The starting design is an antibody Fv, a heavy and a light variable domain, with no reliably predicted position on its target, a TusA family sulfurtransferase from Spirochaetales. All structures and binding effects described here come from computation, not from laboratory measurement.

Target sequence: MKRIDTSGLSCPEPVIMTKKAVKGLDGGIEVVVDNVASRENVTRFLEATGFTVERIEEGKGWLLKASRS

Starting design: VH: QVQLVQSGAEVKKPGSSVKVSCKASGGTYSNPIIGWVRQAPGQGLEWVGSVLILYGVPNYARKFQGRVTITADKSSNIAYMELTSLRFEDTAVYYCARLEPSYSSSYYSFRGYLADVWGQGTTVTVSS VL: QSALTQPPSASGSPGQSVTISCTGTYNDIGKYNFVSWYQQHAGKVPKLMIFEVSKRPSGVPDRFSGSKSGNTASLTVSGLQAEDEADYYCSSSLGGGIYVVFGGGTKLTVL

Folding the sequences together gives this model.
Amino acid sequence: MKRIDTSGLSCPEPVIMTKKAVKGLDGGIEVVVDNVASRENVTRFLEATGFTVERIEEGKGWLLKASRS
Amino acid sequence: QVQLVQSGAEVKKPGSSVKVSCKASGGTYSNPIIGWVRQAPGQGLEWVGSVLILYGVPNYARKFQGRVTITADKSSNIAYMELTSLRFEDTAVYYCARLEPSYSSSYYSFRGYLADVWGQGTTVTVSS
Amino acid sequence: QSALTQPPSASGSPGQSVTISCTGTYNDIGKYNFVSWYQQHAGKVPKLMIFEVSKRPSGVPDRFSGSKSGNTASLTVSGLQAEDEADYYCSSSLGGGIYVVFGGGTKLTVL
Repeated sequence: MKRIDTSGLSCPEPVIMTKKAVKGLDGGIEVVVDNVASRENVTRFLEATGFTVERIEEGKGWLLKASRS
Repeated sequence: QVQLVQSGAEVKKPGSSVKVSCKASGGTYSNPIIGWVRQAPGQGLEWVGSVLILYGVPNYARKFQGRVTITADKSSNIAYMELTSLRFEDTAVYYCARLEPSYSSSYYSFRGYLADVWGQGTTVTVSS
Repeated sequence: QSALTQPPSASGSPGQSVTISCTGTYNDIGKYNFVSWYQQHAGKVPKLMIFEVSKRPSGVPDRFSGSKSGNTASLTVSGLQAEDEADYYCSSSLGGGIYVVFGGGTKLTVL
């Protein structure tokens, strides 16, 4: 399971980082986000590209677990 | 307040293509998702596909895969739906709608989408 | 690309209650709480009436209510009025892909 951490980044960097990470990816991805804007924007991007996203509270932020359906 | 305004009615011949536009304006929004829904005369609502305007990322219903292309122009906040190889059965009103996430109260929940704002519809008539 | 099953028609007299059903699979209805209902008057655009099974958008009267049990969602219109005469569509969103499934629609007639 590929995992990236976007903590400390602000719009649009978390989505850009996620977009680069999913390019050519066959499997799922986990994305750490530390603010609501990143959570919503990264989730929206992943869902639009065909992932089902589960949000898990993790510390002061979230882990976004994305799998293909 | 968000408003969706669609392009005007089209009359097309079988085998041709149609491209319908949907401009989102007004209100507070970030990164809107535009869905496309069609309705043939006397029939129900049918999902066509969607686009995440900011990134131009589309998703298509399986029925339309290969014949539909959904795009966006983020600078003008316009979504487009193009349907090719038109058939008589493609005669319908084509709606765009803004998709908003459906929020669950669970921290570990998945989410769905709902269409809260609709365009006025674009009538596409396929006739010879 | 599951279809949701609705009765093709329903009817009631002014002041009565009418319930419209929407049946799908476990994945479409039972598993998630992402059922919505849309009202469409003849010649008009659809309007969102219920979301998240039972929630009403601002401006929708409380005589419109929603629920679900198992794989069947229900829209109840109480205190039926003439302007409630319309087509009603349920929908669900499935996980992933930003994908919406609609029911076939129910024509509600006010007698």

Residues are numbered sequentially along each chain, not by an antibody scheme, and the binder's are marked heavy or light. Each variant is built on and compared with the baseline, the best design up to that point.

Assuming the binder acquires heavy p.Leu52Gln/p.Pro101Gln/p.Tyr107Arg, the complex is predicted to be less stable. The substitutions add polarity to CDR-H2 and CDR-H3, but neither design has a dependable placement, so contacts cannot explain the loss.

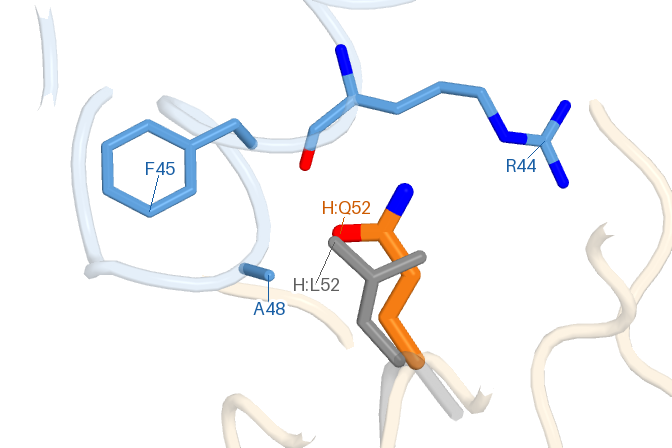
Heavy p.Leu52Gln with target Arg44, Phe45 and Ala48; close-ups show the old side chain in gray, the new in orange and target residues in blue. Throughout, dashed lines are the polar contacts of just the one model drawn; the description keeps to bonds found in a majority of the models.

The predicted consequence of heavy p.Tyr107Gln/p.Arg111Lys is weakened binding. CDR-H3 gives up an aromatic ring and a guanidinium group while keeping its charge. The placement stays uncertain, and so does the cause.

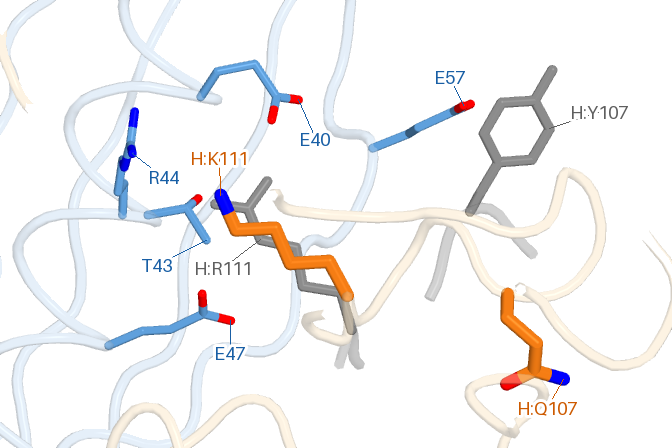
Heavy p.Tyr107Gln/p.Arg111Lys with target Glu40, Thr43, Arg44, Glu47 and Glu57.

With heavy p.Pro58Thr/p.Ser109Gly, predicted binding improves, and this variant becomes the baseline. The Fv now settles against a target helix and the adjoining strand. Heavy Thr58 only grazes target Ala48 on the helix, and heavy Gly109 brushes target Val53 and Arg55 on the strand. Such faint contacts suggest that the gain lies in backbone freedom, from losing a proline, gaining a glycine or both.

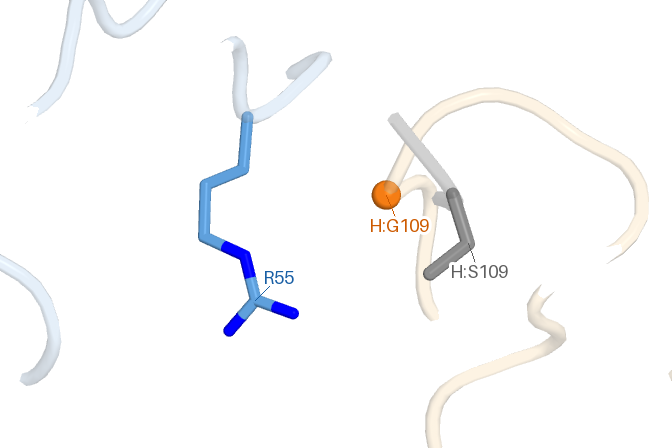
Heavy p.Ser109Gly beside target Arg55.

If the binder takes on heavy p.Phe110Arg and light p.Gly95Ser, the complex is expected to be less stable. In the baseline, heavy Phe110 lies across target Thr52, Val53 and Glu54, while light Gly95 skims target Glu47 and Phe51. The variant has no settled position, perhaps because a flexible, charged arginine cannot reproduce the ring's packing on the strand.

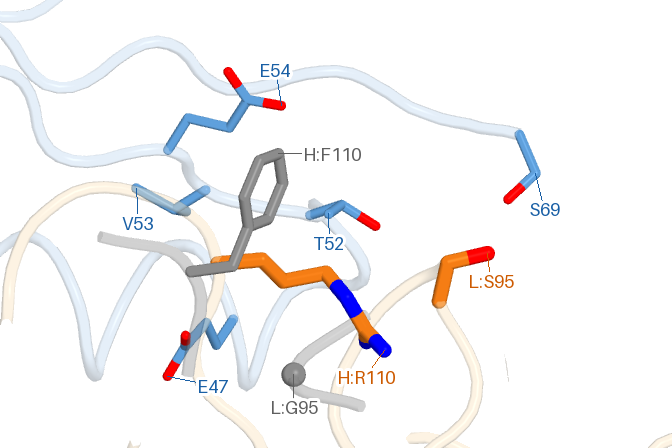
Heavy p.Phe110Arg and light p.Gly95Ser with target Glu47, Thr52, Val53 and Glu54.

Heavy p.Leu52Tyr/p.Arg111Tyr results in greatly weakened predicted binding. Heavy Leu52 rests on target Arg44 and Ala48 in the baseline, and heavy Arg111 forms salt bridges to target Glu40 and Glu47. Tyrosine cannot supply that charge and may be too bulky for the leucine's place. Either could explain why the Fv no longer docks reliably.

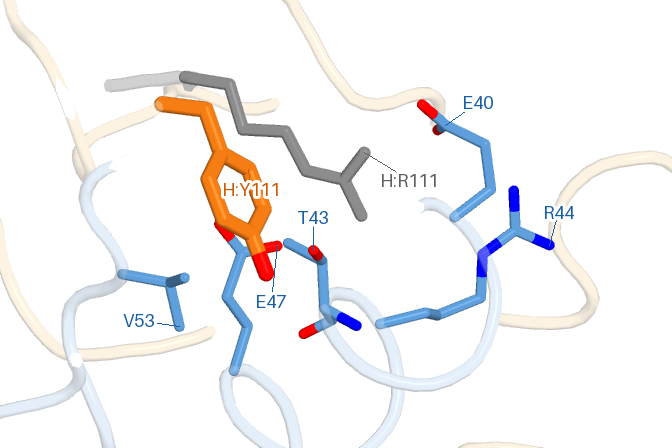
Heavy p.Arg111Tyr, laid onto the earlier design's pose, with target Glu40, Thr43, Arg44, Glu47 and Val53.

For light p.Gly95Asn/p.Gly96Tyr, computed binding deteriorates relative to the baseline. Both CDR-L3 glycines lightly touch target Glu47 and Phe51, and light Gly96 also reaches target Gly50 and Thr52. Replacing them leaves the placement unresolved, possibly because this turn needs glycine's small size or flexibility.

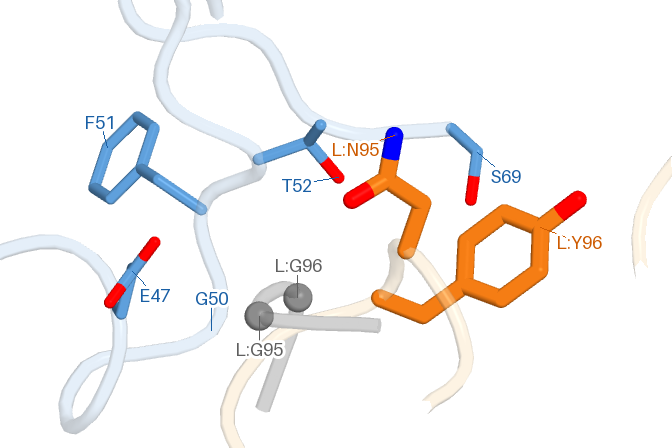
Light p.Gly95Asn/p.Gly96Tyr with target Glu47, Gly50, Phe51 and Thr52.

Given heavy p.Pro32Trp/p.Ile33Glu and light p.Gly95Asn, the modelled complex is less stable. Heavy Ile33 packs against target Arg44, which heavy Pro32 just reaches. A glutamate might seem a natural partner for that arginine, yet no dependable arrangement emerges. Lost packing, a reshaped CDR-H1 or the replaced light-chain glycine could each contribute.

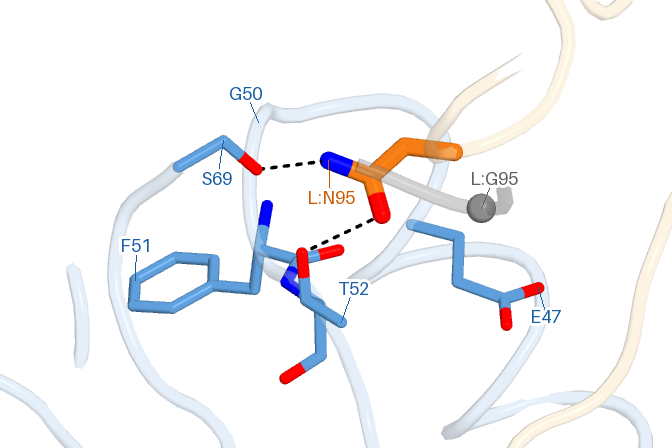
Light p.Gly95Asn with target Glu47, Gly50, Phe51 and Thr52.

The expected consequence of heavy p.Tyr103Trp/p.Tyr113Arg is much weaker binding. In the baseline, heavy Tyr103 hydrogen-bonds to target Glu40 and leans on target Arg55, while heavy Tyr113 both hydrogen-bonds to and packs against target Glu47. The variant cannot be placed with confidence, suggesting that extra positive charge near these glutamates does not make up for the tyrosines' fit.

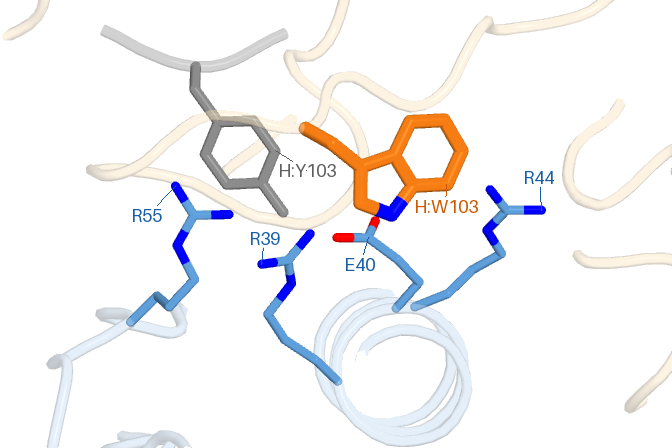
Heavy p.Tyr103Trp, laid onto the earlier design's pose, with target Arg39, Glu40, Arg44 and Arg55.

With heavy p.Tyr55Arg/p.Tyr103His/p.Arg111His, predicted binding deteriorates sharply. Heavy Tyr55 covers target Val15 and Phe45, a nonpolar patch ill suited to arginine. Histidine, shorter and mostly neutral, probably preserves neither the hydrogen bond of heavy Tyr103 nor the salt bridges of heavy Arg111. The Fv loses its defined position, and the three effects cannot be separated.

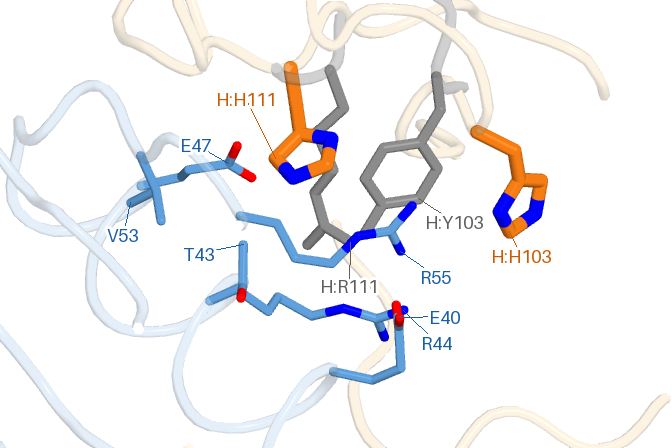
Heavy p.Tyr103His/p.Arg111His, laid onto the earlier design's pose, with target Glu40, Arg44, Glu47 and Arg55.

Assuming the binder acquires light p.Ile98Ala, the complex is predicted to be more stable, and the substitution is carried forward. The alanine keeps the isoleucine's contact with target Glu47 but not with target Ala48. Hydrogen bonds from heavy Asn59 and light Gly97 to the target backbone disappear, and heavy Arg111 comes near the like charge of target Arg55. The gain belongs to this one substitution, but the contacts do not explain it.

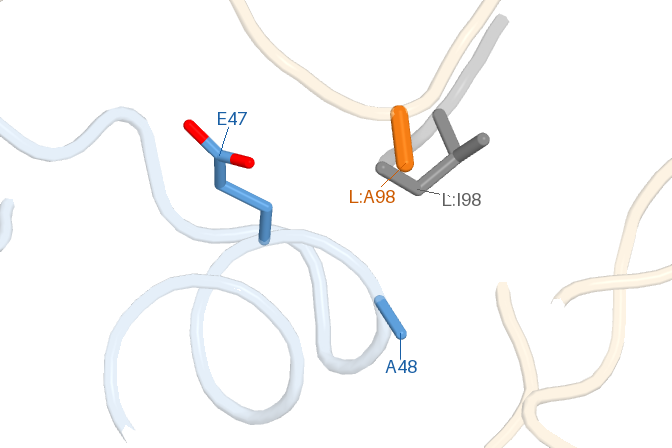
Light p.Ile98Ala with target Glu47 and Ala48.

Heavy p.Gly109Ala/p.Phe110Met leads to weakened binding in the prediction. Heavy Ala109 keeps the backbone hydrogen bond that the glycine now makes with target Arg55, and adds packing on target Glu54. Heavy Met110 retains target Thr52 and Glu54 but misses Val53. Poorer coverage of the strand or a stiffer loop may be responsible.

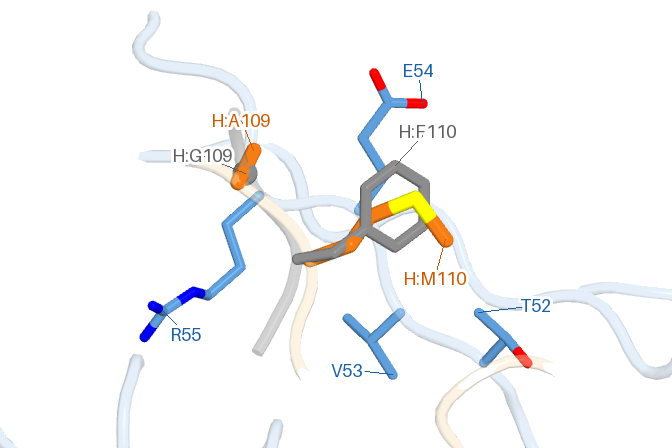
Heavy p.Gly109Ala/p.Phe110Met with target Thr52, Val53, Glu54 and Arg55.

For heavy p.Gly109Tyr/p.Phe110Asp, computed binding falls far below the baseline. The backbone pairing and ring packing along the strand give way to an uncertain placement. Aspartate would put negative charge beside target Glu54, and tyrosine may crowd a spot where the two backbones meet.

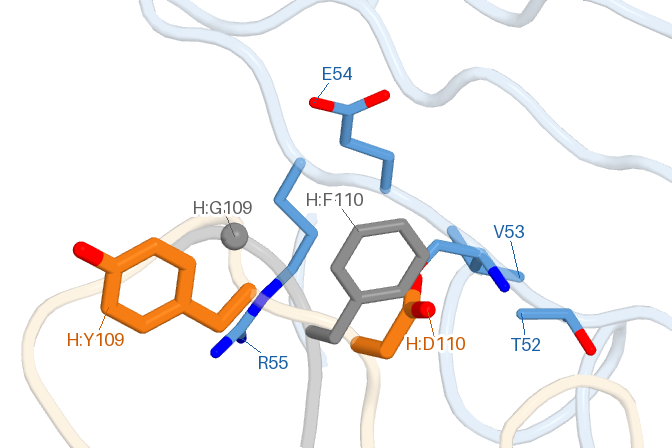
Heavy p.Gly109Tyr/p.Phe110Asp, laid onto the earlier design's pose, with target Thr52, Val53, Glu54 and Arg55.

If the binder takes on heavy p.Tyr55Trp/p.Val57Ser, the complex is expected to be far more stable, and both substitutions enter the baseline. Heavy Trp55 keeps target Val15 and Phe45 and extends to target Pro12 and Ile16. Heavy Ser57 stays on target Ala48 but gives up the valine's contact with target Phe45, and heavy Gly109 gains a further hydrogen bond to target Arg55. The larger ring plausibly buries more of the hydrophobic patch, with serine perhaps making room, though neither is tested alone.

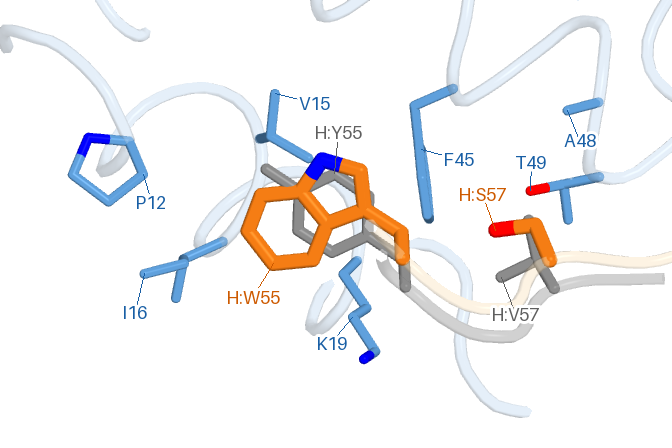
Heavy p.Tyr55Trp/p.Val57Ser with target Pro12, Val15, Ile16, Phe45 and Ala48.

The modelled consequence of heavy p.Asn31Tyr/p.Ser57Ala is weakened binding. Heavy Tyr31 loses the asparagine's marginal contact with target Arg44, whereas heavy Ala57 reaches target Phe45 and Thr49 as well as Ala48. Meanwhile heavy Leu52 loses target Phe45, and heavy Arg111 is no longer near target Arg44. Packing may thus be redistributed more than increased.

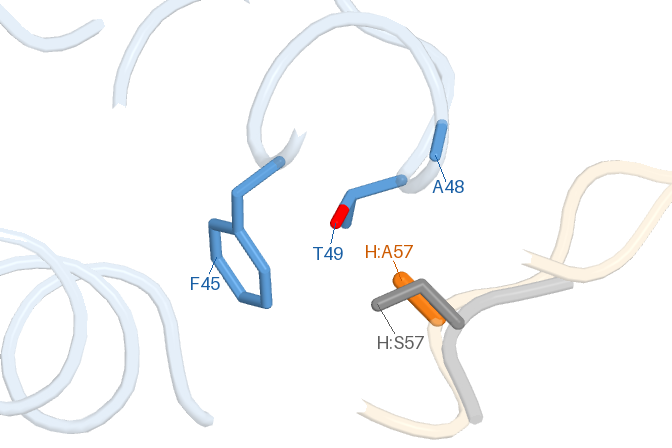
Heavy p.Ser57Ala with target Phe45, Ala48 and Thr49.

With heavy p.Tyr107His/p.Phe110Ile, predicted binding deteriorates severely. Heavy Tyr107 rests against target Arg39, but the histidine finds no lasting partner. Heavy Ile110, like methionine earlier, holds target Thr52 and Glu54 without Val53, which suggests that hydrophobicity alone does not replace the flat ring.

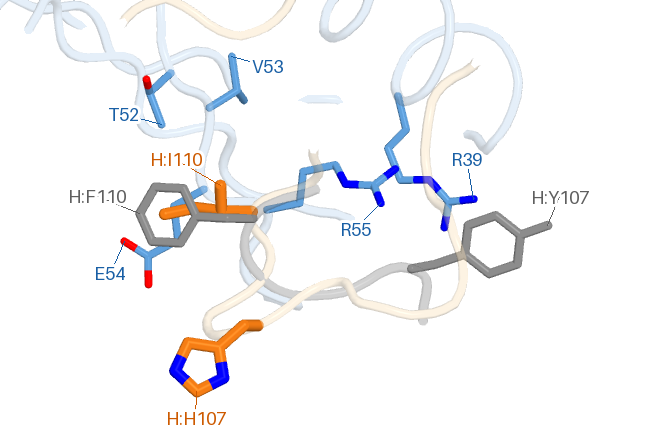
Heavy p.Tyr107His/p.Phe110Ile with target Arg39, Thr52, Val53 and Glu54.

Given heavy p.Tyr108Ser and light p.Asn33Asp/p.Tyr99Arg, the computed complex is more stable, and all three are kept. Heavy Ser108 trades the tyrosine's hydrogen bond and packing with target Glu57 for a backbone hydrogen bond to target Arg55. Heavy Gly109 loses its additional bond to that arginine, while light Gly96 gains one to target Thr52. Neither substituted light residue touches the target steadily, before or after, so any contribution from them is probably indirect.

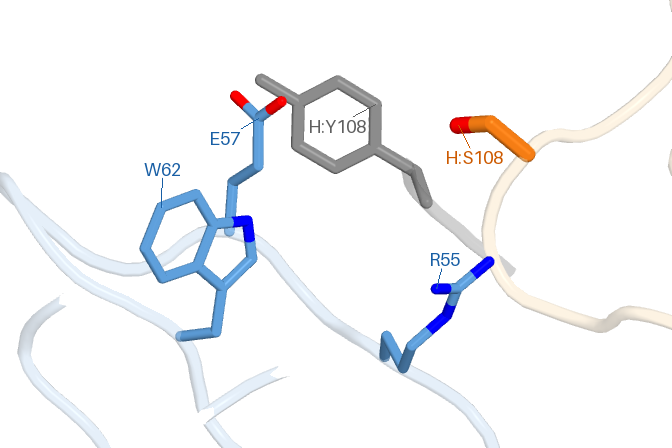
Heavy p.Tyr108Ser with target Arg55, Glu57 and Trp62.

This variant is the best overall, with a confidently modelled interface and far better predicted binding than the start. It carries heavy p.Tyr55Trp/p.Val57Ser/p.Pro58Thr/p.Tyr108Ser/p.Ser109Gly and light p.Asn33Asp/p.Ile98Ala/p.Tyr99Arg.

Final design: VH: QVQLVQSGAEVKKPGSSVKVSCKASGGTYSNPIIGWVRQAPGQGLEWVGSVLILWGSTNYARKFQGRVTITADKSSNIAYMELTSLRFEDTAVYYCARLEPSYSSSYSGFRGYLADVWGQGTTVTVSS VL: QSALTQPPSASGSPGQSVTISCTGTYNDIGKYDFVSWYQQHAGKVPKLMIFEVSKRPSGVPDRFSGSKSGNTASLTVSGLQAEDEADYYCSSSLGGGARVVFGGGTKLTVL

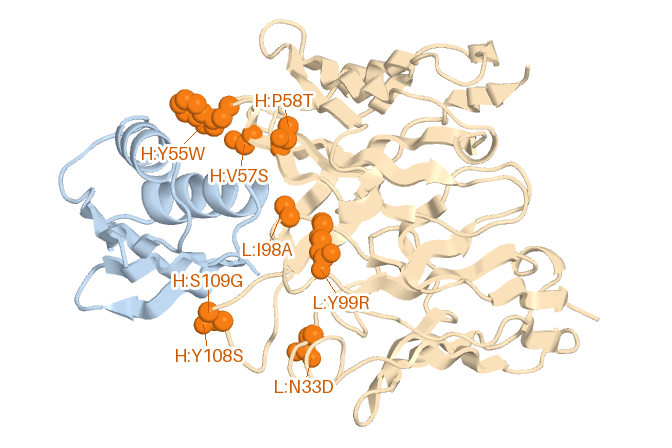
The whole final complex, with the target pale blue, the binder pale orange and side chains that differ from the start as orange spheres.

The predictions favor a binder that engages three features of this target. The hydrophobic patch of target Pro12, Val15, Ile16 and Phe45 takes a large aromatic, heavy Trp55, accompanied by the small heavy Ser57, with heavy Ile33 and Leu52 lying on the helix nearby. Target Glu40 and Glu47 take a long, positive side chain, heavy Arg111, supported at Glu47 by a hydrogen bond from heavy Tyr113. The target strand from Thr52 to Arg55 takes the flat ring of heavy Phe110 and backbone hydrogen bonds from small residues: heavy Ser108 and Gly109, and light Gly96. Alanine is also preferred to isoleucine at light 98, the only preference established by a lone substitution.

The predictions disfavor variants that put charge at the packing positions heavy 33, 55 or 110, replace heavy Phe110 or Arg111 even conservatively, exchange the tyrosines at heavy 103, 107 or 113, or enlarge the glycines at heavy 109 and light 95 and 96. These cautions all rest on combined substitutions, and are best supported where losses recur with different partners, as at heavy Phe110 and Arg111.